The target is dynein light chain from Vitrella brassicaformis.

Target sequence: MAVRPIPNELKKQMQRAVIKHTDMNSELQTEVVDVVIGGIDKHAGASGVNLENASRLIKDTLDKQYGAQWHCVLGEGFSFDITAQDGSLMYCFYQGNLAILVFKC

Starting binder sequence: SNHLKRKEHDLKDARIILKLHTLSIEYNKGNLSDFTNLYKSTKAEIAKGDSPALQKRLAAALTMVKKFSALVAKHKRNKAKVEAEIAALEAS

All structures and effects on binding described here are computational predictions, not laboratory measurements.

Trial 1 applies p.Asp34Gln/p.Ala60Tyr to the starting binder, which serves as the reference until a variant improves on it. Binder Asp34, in the first helix, forms a salt bridge with target Arg4, while Ala60, in the second, has no stable contact. The variant is predicted to bind on par with the reference. Gln34 lies against target Met1 and hydrogen-bonds to the Ala2 backbone, and binder Tyr60 bonds to the Met1 backbone. These additions may only offset the lost salt bridge.

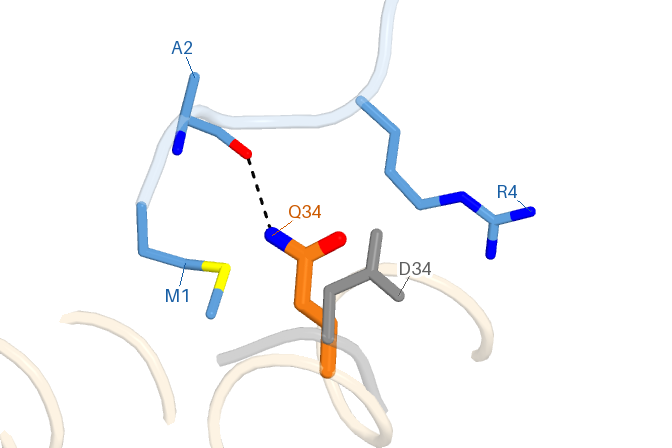
The p.Asp34Gln site, with the old side chain in gray, the new one in orange, and target Met1, Ala2 and Arg4 in blue. Throughout, dashed lines are the polar contacts of just the one model drawn; the text counts only contacts that most of the models share.

Trial 2 tests p.Leu20Phe in the first helix, where the leucine contacts target Gln13, Met14 and Gln95. Introducing this mutation leaves predicted affinity essentially unchanged. The larger ring keeps those partners and also reaches target Leu10 and Gly96, so broader contact alone does not appear to be enough.

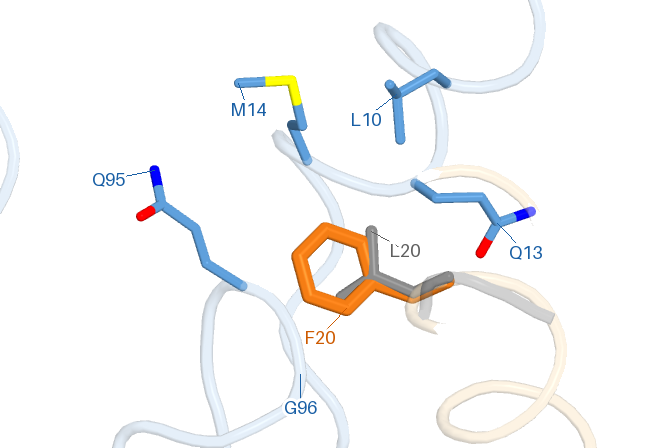
The p.Leu20Phe site with target Leu10, Gln13, Met14, Gln95 and Gly96.

Trial 3, p.Asp13Val, replaces a first-helix aspartate that rests on Val18 in a target strand. The mutation greatly boosts predicted affinity, and the variant becomes the reference. Valine keeps the Val18 contact, binder His9 gains hydrogen bonds to the backbone of target Ile19 and Lys20, and binder Ile17 meets target Phe93. A nonpolar side chain probably avoids the cost of burying a charge against Val18, letting the helix settle along the strand.

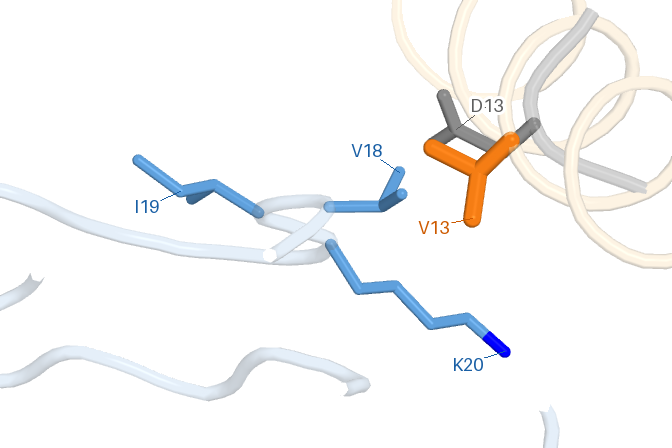
The p.Asp13Val site with target Val18, Ile19 and Lys20.

Trial 4 tests p.His21Leu/p.Asn31Trp. Binder His21 contacts target Gly96, and binder Asn31 lies against target Arg4 and hydrogen-bonds to its backbone. The pair is a large predicted loss for binding. Leu21 has no lasting contact, and Trp31 touches target Val3 and Arg4 without the hydrogen bond. Binder Phe35 and Phe68 also lose Val3, which suggests crowding by the indole, although either mutation could be responsible.

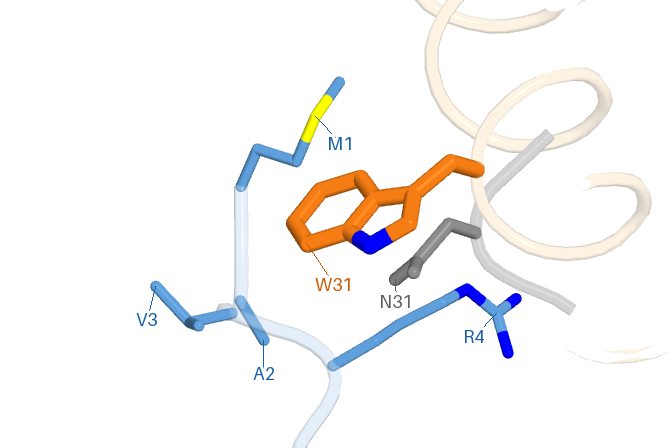
The p.Asn31Trp site with target Met1, Ala2, Val3 and Arg4.

Trial 5, p.Leu23Met, alters a leucine that sits against Glu9 and Leu10 in a target helix. Computed binding is about level with the reference. Methionine retains both partners, and its similar size and nonpolar character probably let it fill the same role.

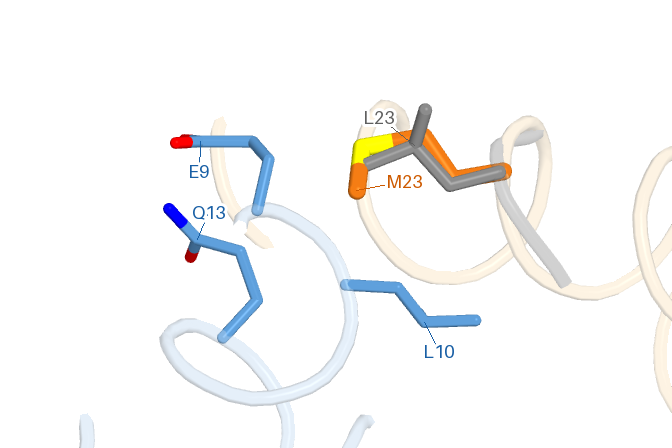
The p.Leu23Met site with target Glu9, Leu10 and Gln13.

Trial 6 tests p.Asp10Ala/p.Gly30Asp. Binder Asp10 only grazes target Lys20, whereas the backbone of binder Gly30 hydrogen-bonds to target Arg4. Introducing the pair sharply decreases predicted affinity. The binder adopts a different pose, in which neither new residue holds a contact. A side chain at position 30 may obstruct the approach of Arg4, but the two mutations are not separated.

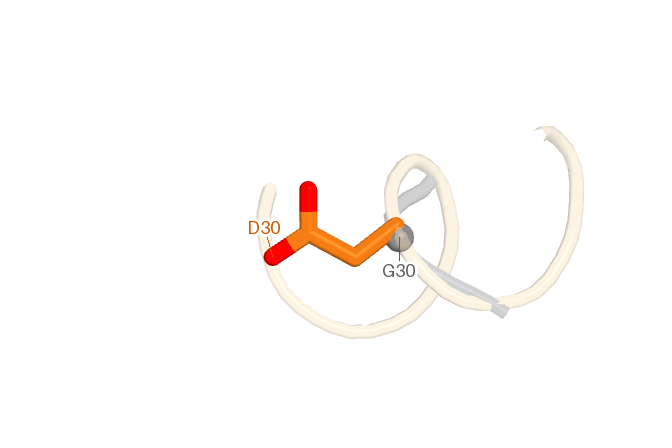
The p.Gly30Asp site, with the old binder superposed on the new pose and no target residue near enough to draw.

Trial 7 tests p.Leu20Phe/p.Lys81Tyr. Binder Leu20 contacts target Gln13, Met14 and Gln95, while Lys81, in the binder's second helix, has no regular target partner. The mutations boost predicted affinity, and both join Val13 in the new reference. Phe20 sits among target Leu10, Met14, Gly96 and Asn97. Binder Val13 adds target Lys20 and Phe93, and binder Ile17 shifts from Gly96 to Asn97. Tyr81 makes no stable contact, so a better fit around the ring is plausible. However, p.Leu20Phe was neutral in the starting binder, and neither mutation can be credited alone.

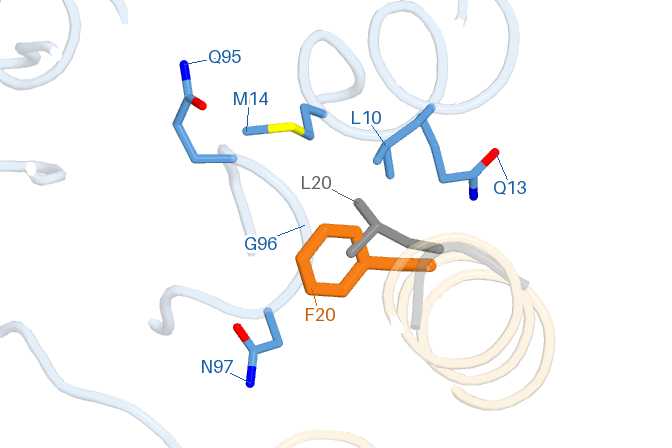
The p.Leu20Phe site with target Leu10, Gln13, Met14, Gln95, Gly96 and Asn97.

Trial 8, p.His21Gln, replaces a histidine that leans on Asn97 in a target loop. The change is predicted to be neutral for binding and is not retained. Glutamine only brushes Asn97, suggesting that the histidine contact contributes little.

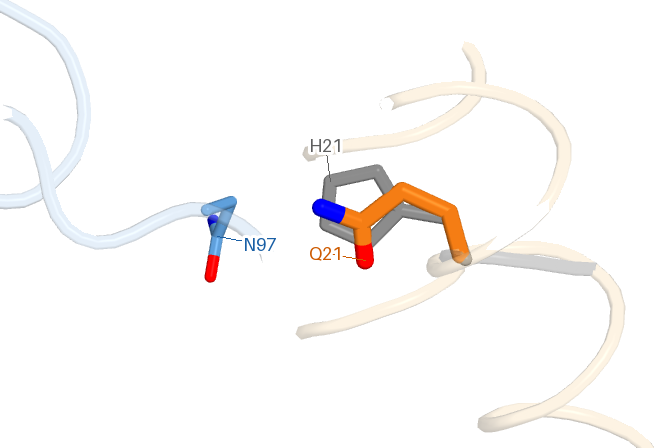
The p.His21Gln site with target Asn97.

Trial 9, p.Phe20Met, exchanges the ring that contacts target Leu10, Met14, Gly96 and Asn97. The variant is predicted to bind far more loosely than the reference. Methionine gains target Gln13 but loses Met14, while binder Val13 and Ile17 lose target Phe93 and Asn97, respectively. A flexible chain probably braces this region less well than a flat, rigid ring.

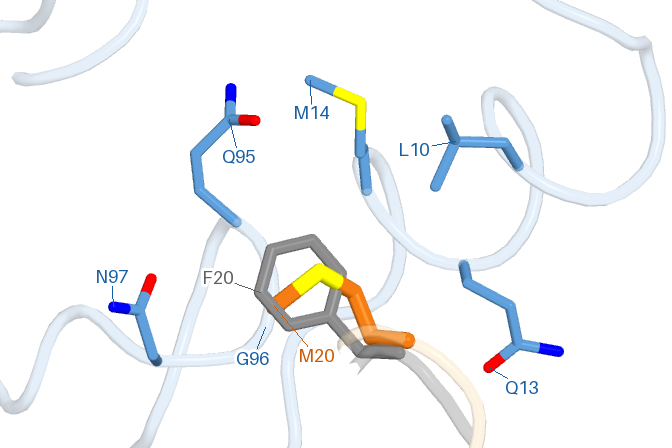
The p.Phe20Met site with target Leu10, Gln13, Met14, Gln95, Gly96 and Asn97.

Trial 10 tests p.Ile17Leu, where the isoleucine touches target Phe93 and Asn97. Introducing leucine leaves modelled affinity about the same. Both contacts persist, so the position seems to tolerate a change in branching.

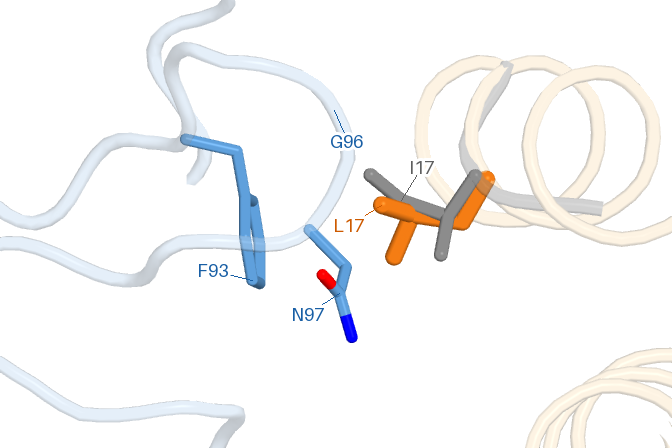
The p.Ile17Leu site with target Phe93, Gly96 and Asn97.

Trial 11, p.Asn31Ser, shortens the side chain that hydrogen-bonds to the backbone of target Arg4. The mutation compromises predicted affinity. Serine only skims target Val3 and Arg4, and binder Val13 and Ile17 lose target Phe93 and Asn97. Although polar, serine is probably too short to make the bond that the amide provides.

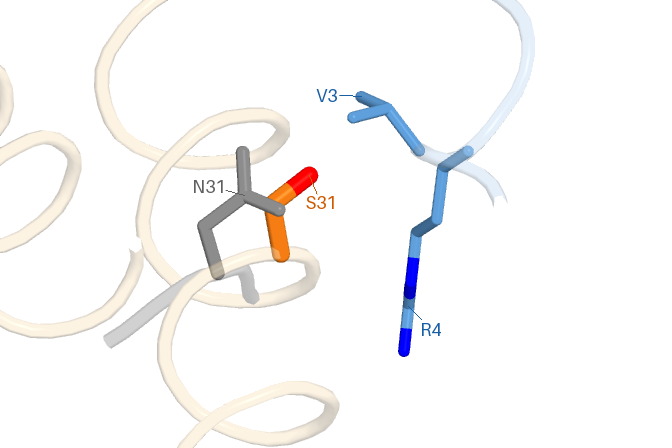
The p.Asn31Ser site with target Val3 and Arg4.

Trial 12, p.Gly30Trp, replaces the glycine whose backbone bonds to target Arg4. This is a predicted loss for binding. Tryptophan lies against Arg4, but the hydrogen bond disappears, and binder Ile17 and Phe20 both lose target Asn97. The added surface apparently does not make up for the close backbone approach that glycine allows.

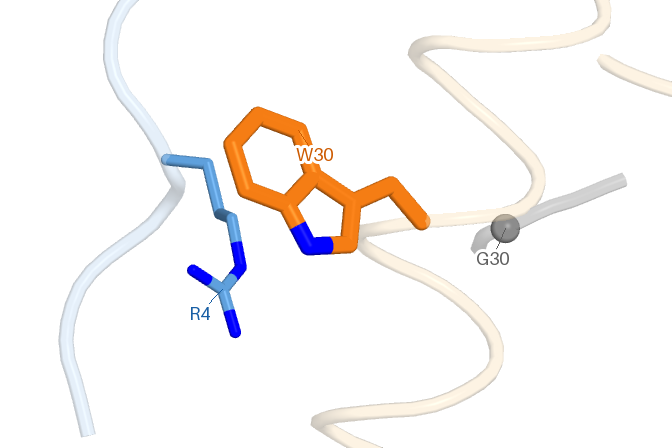
The p.Gly30Trp site with target Arg4.

Trial 13, p.Asn31His, returns to the asparagine bonded to the target Arg4 backbone. Predicted binding is much weaker than that of the reference. Histidine touches Arg4 without forming the bond, and the contacts of binder Val13 with target Phe93 and binder Ile17 with target Asn97 again disappear. The ring can form hydrogen bonds, but its geometry probably does not suit this backbone.

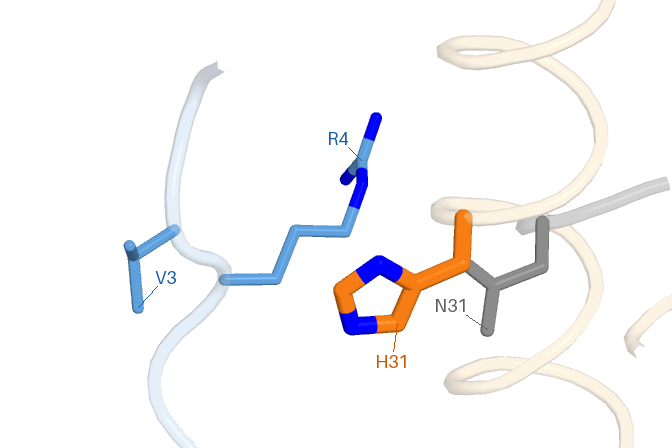
The p.Asn31His site with target Val3 and Arg4.

Trial 14 tests p.Phe20Leu/p.Asn31Leu. The phenylalanine contacts target Leu10, Met14, Gly96 and Asn97, and the asparagine bonds to target Arg4. Introducing both leucines greatly decreases predicted affinity. Leu20 contacts target Gln13, Gln95 and Gly96, leaving the nonpolar Leu10 and Met14. Leu31 touches Arg4 and is close to asparagine in size, but its side chain cannot hydrogen-bond. Both changes may contribute.

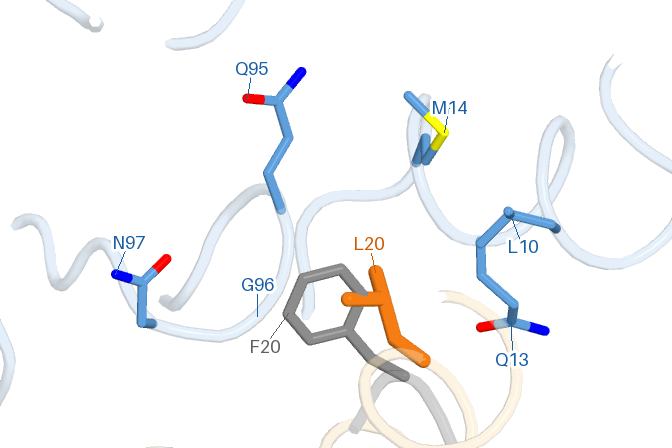
The p.Phe20Leu site with target Leu10, Gln13, Met14, Gln95, Gly96 and Asn97.

Trial 15, p.Phe20Trp, enlarges the ring that sits between target Leu10 and Met14 and the loop at Gly96 and Asn97. The mutation severely compromises predicted affinity. Tryptophan gains target Gln13 and Gln95 but loses Leu10. Aromatic character alone seems insufficient, and the indole may be too large to sit as phenylalanine does.

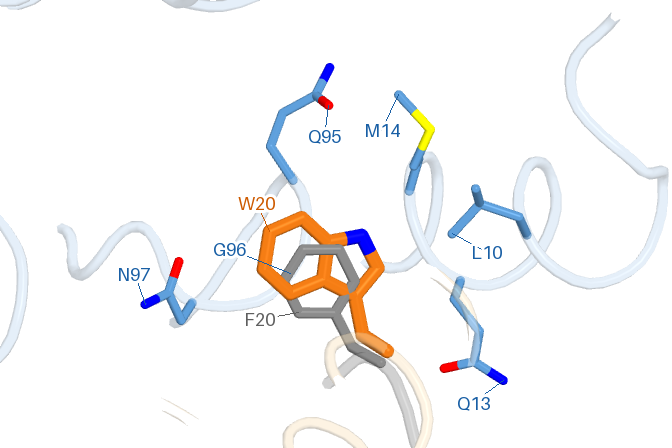
The p.Phe20Trp site with target Leu10, Gln13, Met14, Gln95, Gly96 and Asn97.

Trial 16, p.Phe20Ile, puts a beta-branched residue in place of the same ring, between the target helix and loop. The computed result is a large loss for binding. Isoleucine contacts only target Gln13 and Gly96, probably for lack of reach. Like methionine and tryptophan, it fails to engage target Leu10 and Met14 together.

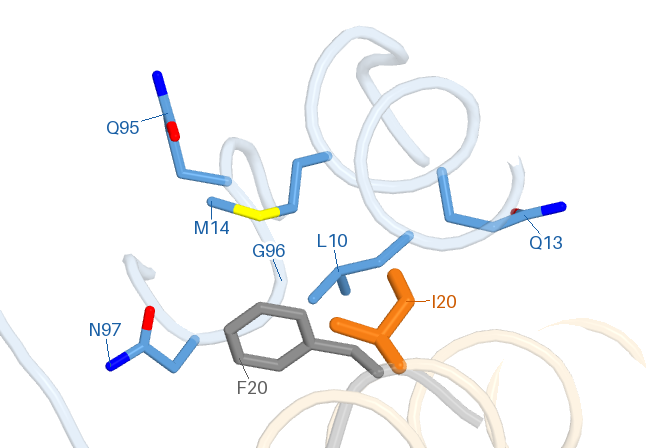
The p.Phe20Ile site with target Leu10, Gln13, Met14, Gln95, Gly96 and Asn97.

Trial 17 tests p.Ile16Lys/p.Leu23Asn. Binder Ile16 rests on target Arg16 and Val18, and binder Leu23 on target Glu9 and Leu10. The variant is expected to bind far more loosely than the reference. Lys16 scarcely reaches Val18, and Asn23 trades the leucine's contacts for a hydrogen bond to target Gln13. Lost nonpolar packing is a likely cause, perhaps with repulsion between the lysine and target Arg16, though each mutation's share is unknown.

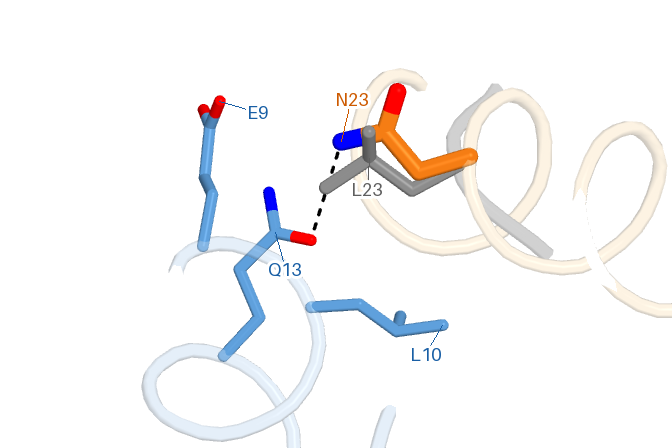
The p.Leu23Asn site with target Glu9, Leu10 and Gln13.

Trial 18 tests p.Leu23Ile/p.Phe35Leu. The leucine contacts target Glu9 and Leu10, and the phenylalanine covers target Met1 and Val3. Introducing the pair decreases predicted affinity. Ile23 keeps both partners, whereas Leu35 keeps only Met1, which binder Met64 now also touches. Loss of the Val3 contact may explain the decline, but an effect of branching at position 23 is not excluded.

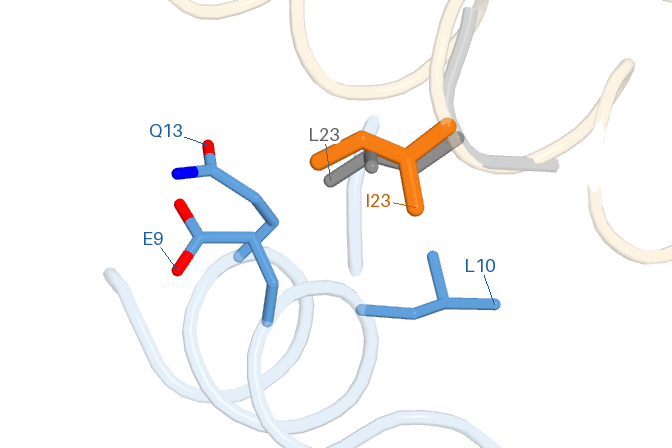
The p.Leu23Ile site with target Glu9, Leu10 and Gln13.

Trial 19, p.Lys19Leu, replaces a lysine that contacts target Gln13 and forms a salt bridge with target Glu9. The mutation spares predicted affinity, and the reference stands. Leucine keeps only the Gln13 contact. The salt bridge may contribute little, as is common when water competes for the charges.

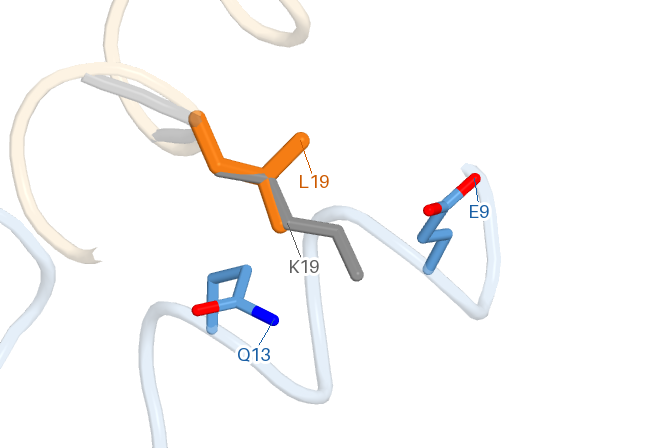
The p.Lys19Leu site with target Glu9 and Gln13.

The best design overall is the trial 7 variant, which carries p.Asp13Val/p.Leu20Phe/p.Lys81Tyr. Its interface is modelled with confidence, and it is predicted to bind far better than the starting binder.

Final binder sequence: SNHLKRKEHDLKVARIILKFHTLSIEYNKGNLSDFTNLYKSTKAEIAKGDSPALQKRLAAALTMVKKFSALVAKHKRNKAYVEAEIAALEAS

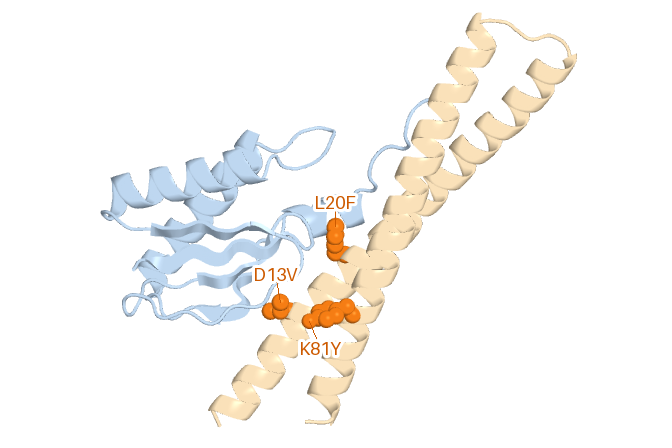
The final complex, with the target in pale blue, the binder in pale orange and the side chains that differ from the start as orange spheres.

For this target, the predictions favor a binder helix with a largely nonpolar contact face and precise hydrogen bonds to the target's N-terminal loop. Against target Val18, they favor valine over aspartate at binder position 13, beside a nonpolar residue such as Ile16. At binder position 20, they favor phenylalanine, which spans target Leu10, Met14, Gly96 and Asn97 in the design that also carries Val13 and Tyr81. Methionine, isoleucine and tryptophan all fare much worse there. Binder position 17 accepts isoleucine or leucine, position 23 accepts leucine or methionine, and positions 19 and 21 each tolerate the single substitution tested alone.

Around target Arg4, the predictions favor keeping binder Gly30 and Asn31, whose hydrogen bonds no tested replacement preserves, and probably binder Phe35 against target Met1 and Val3. They disfavor a side chain at position 30, replacement of the amide at 31, and making positions 16 and 23 polar together. Extra contacts alone do not reliably raise predicted affinity.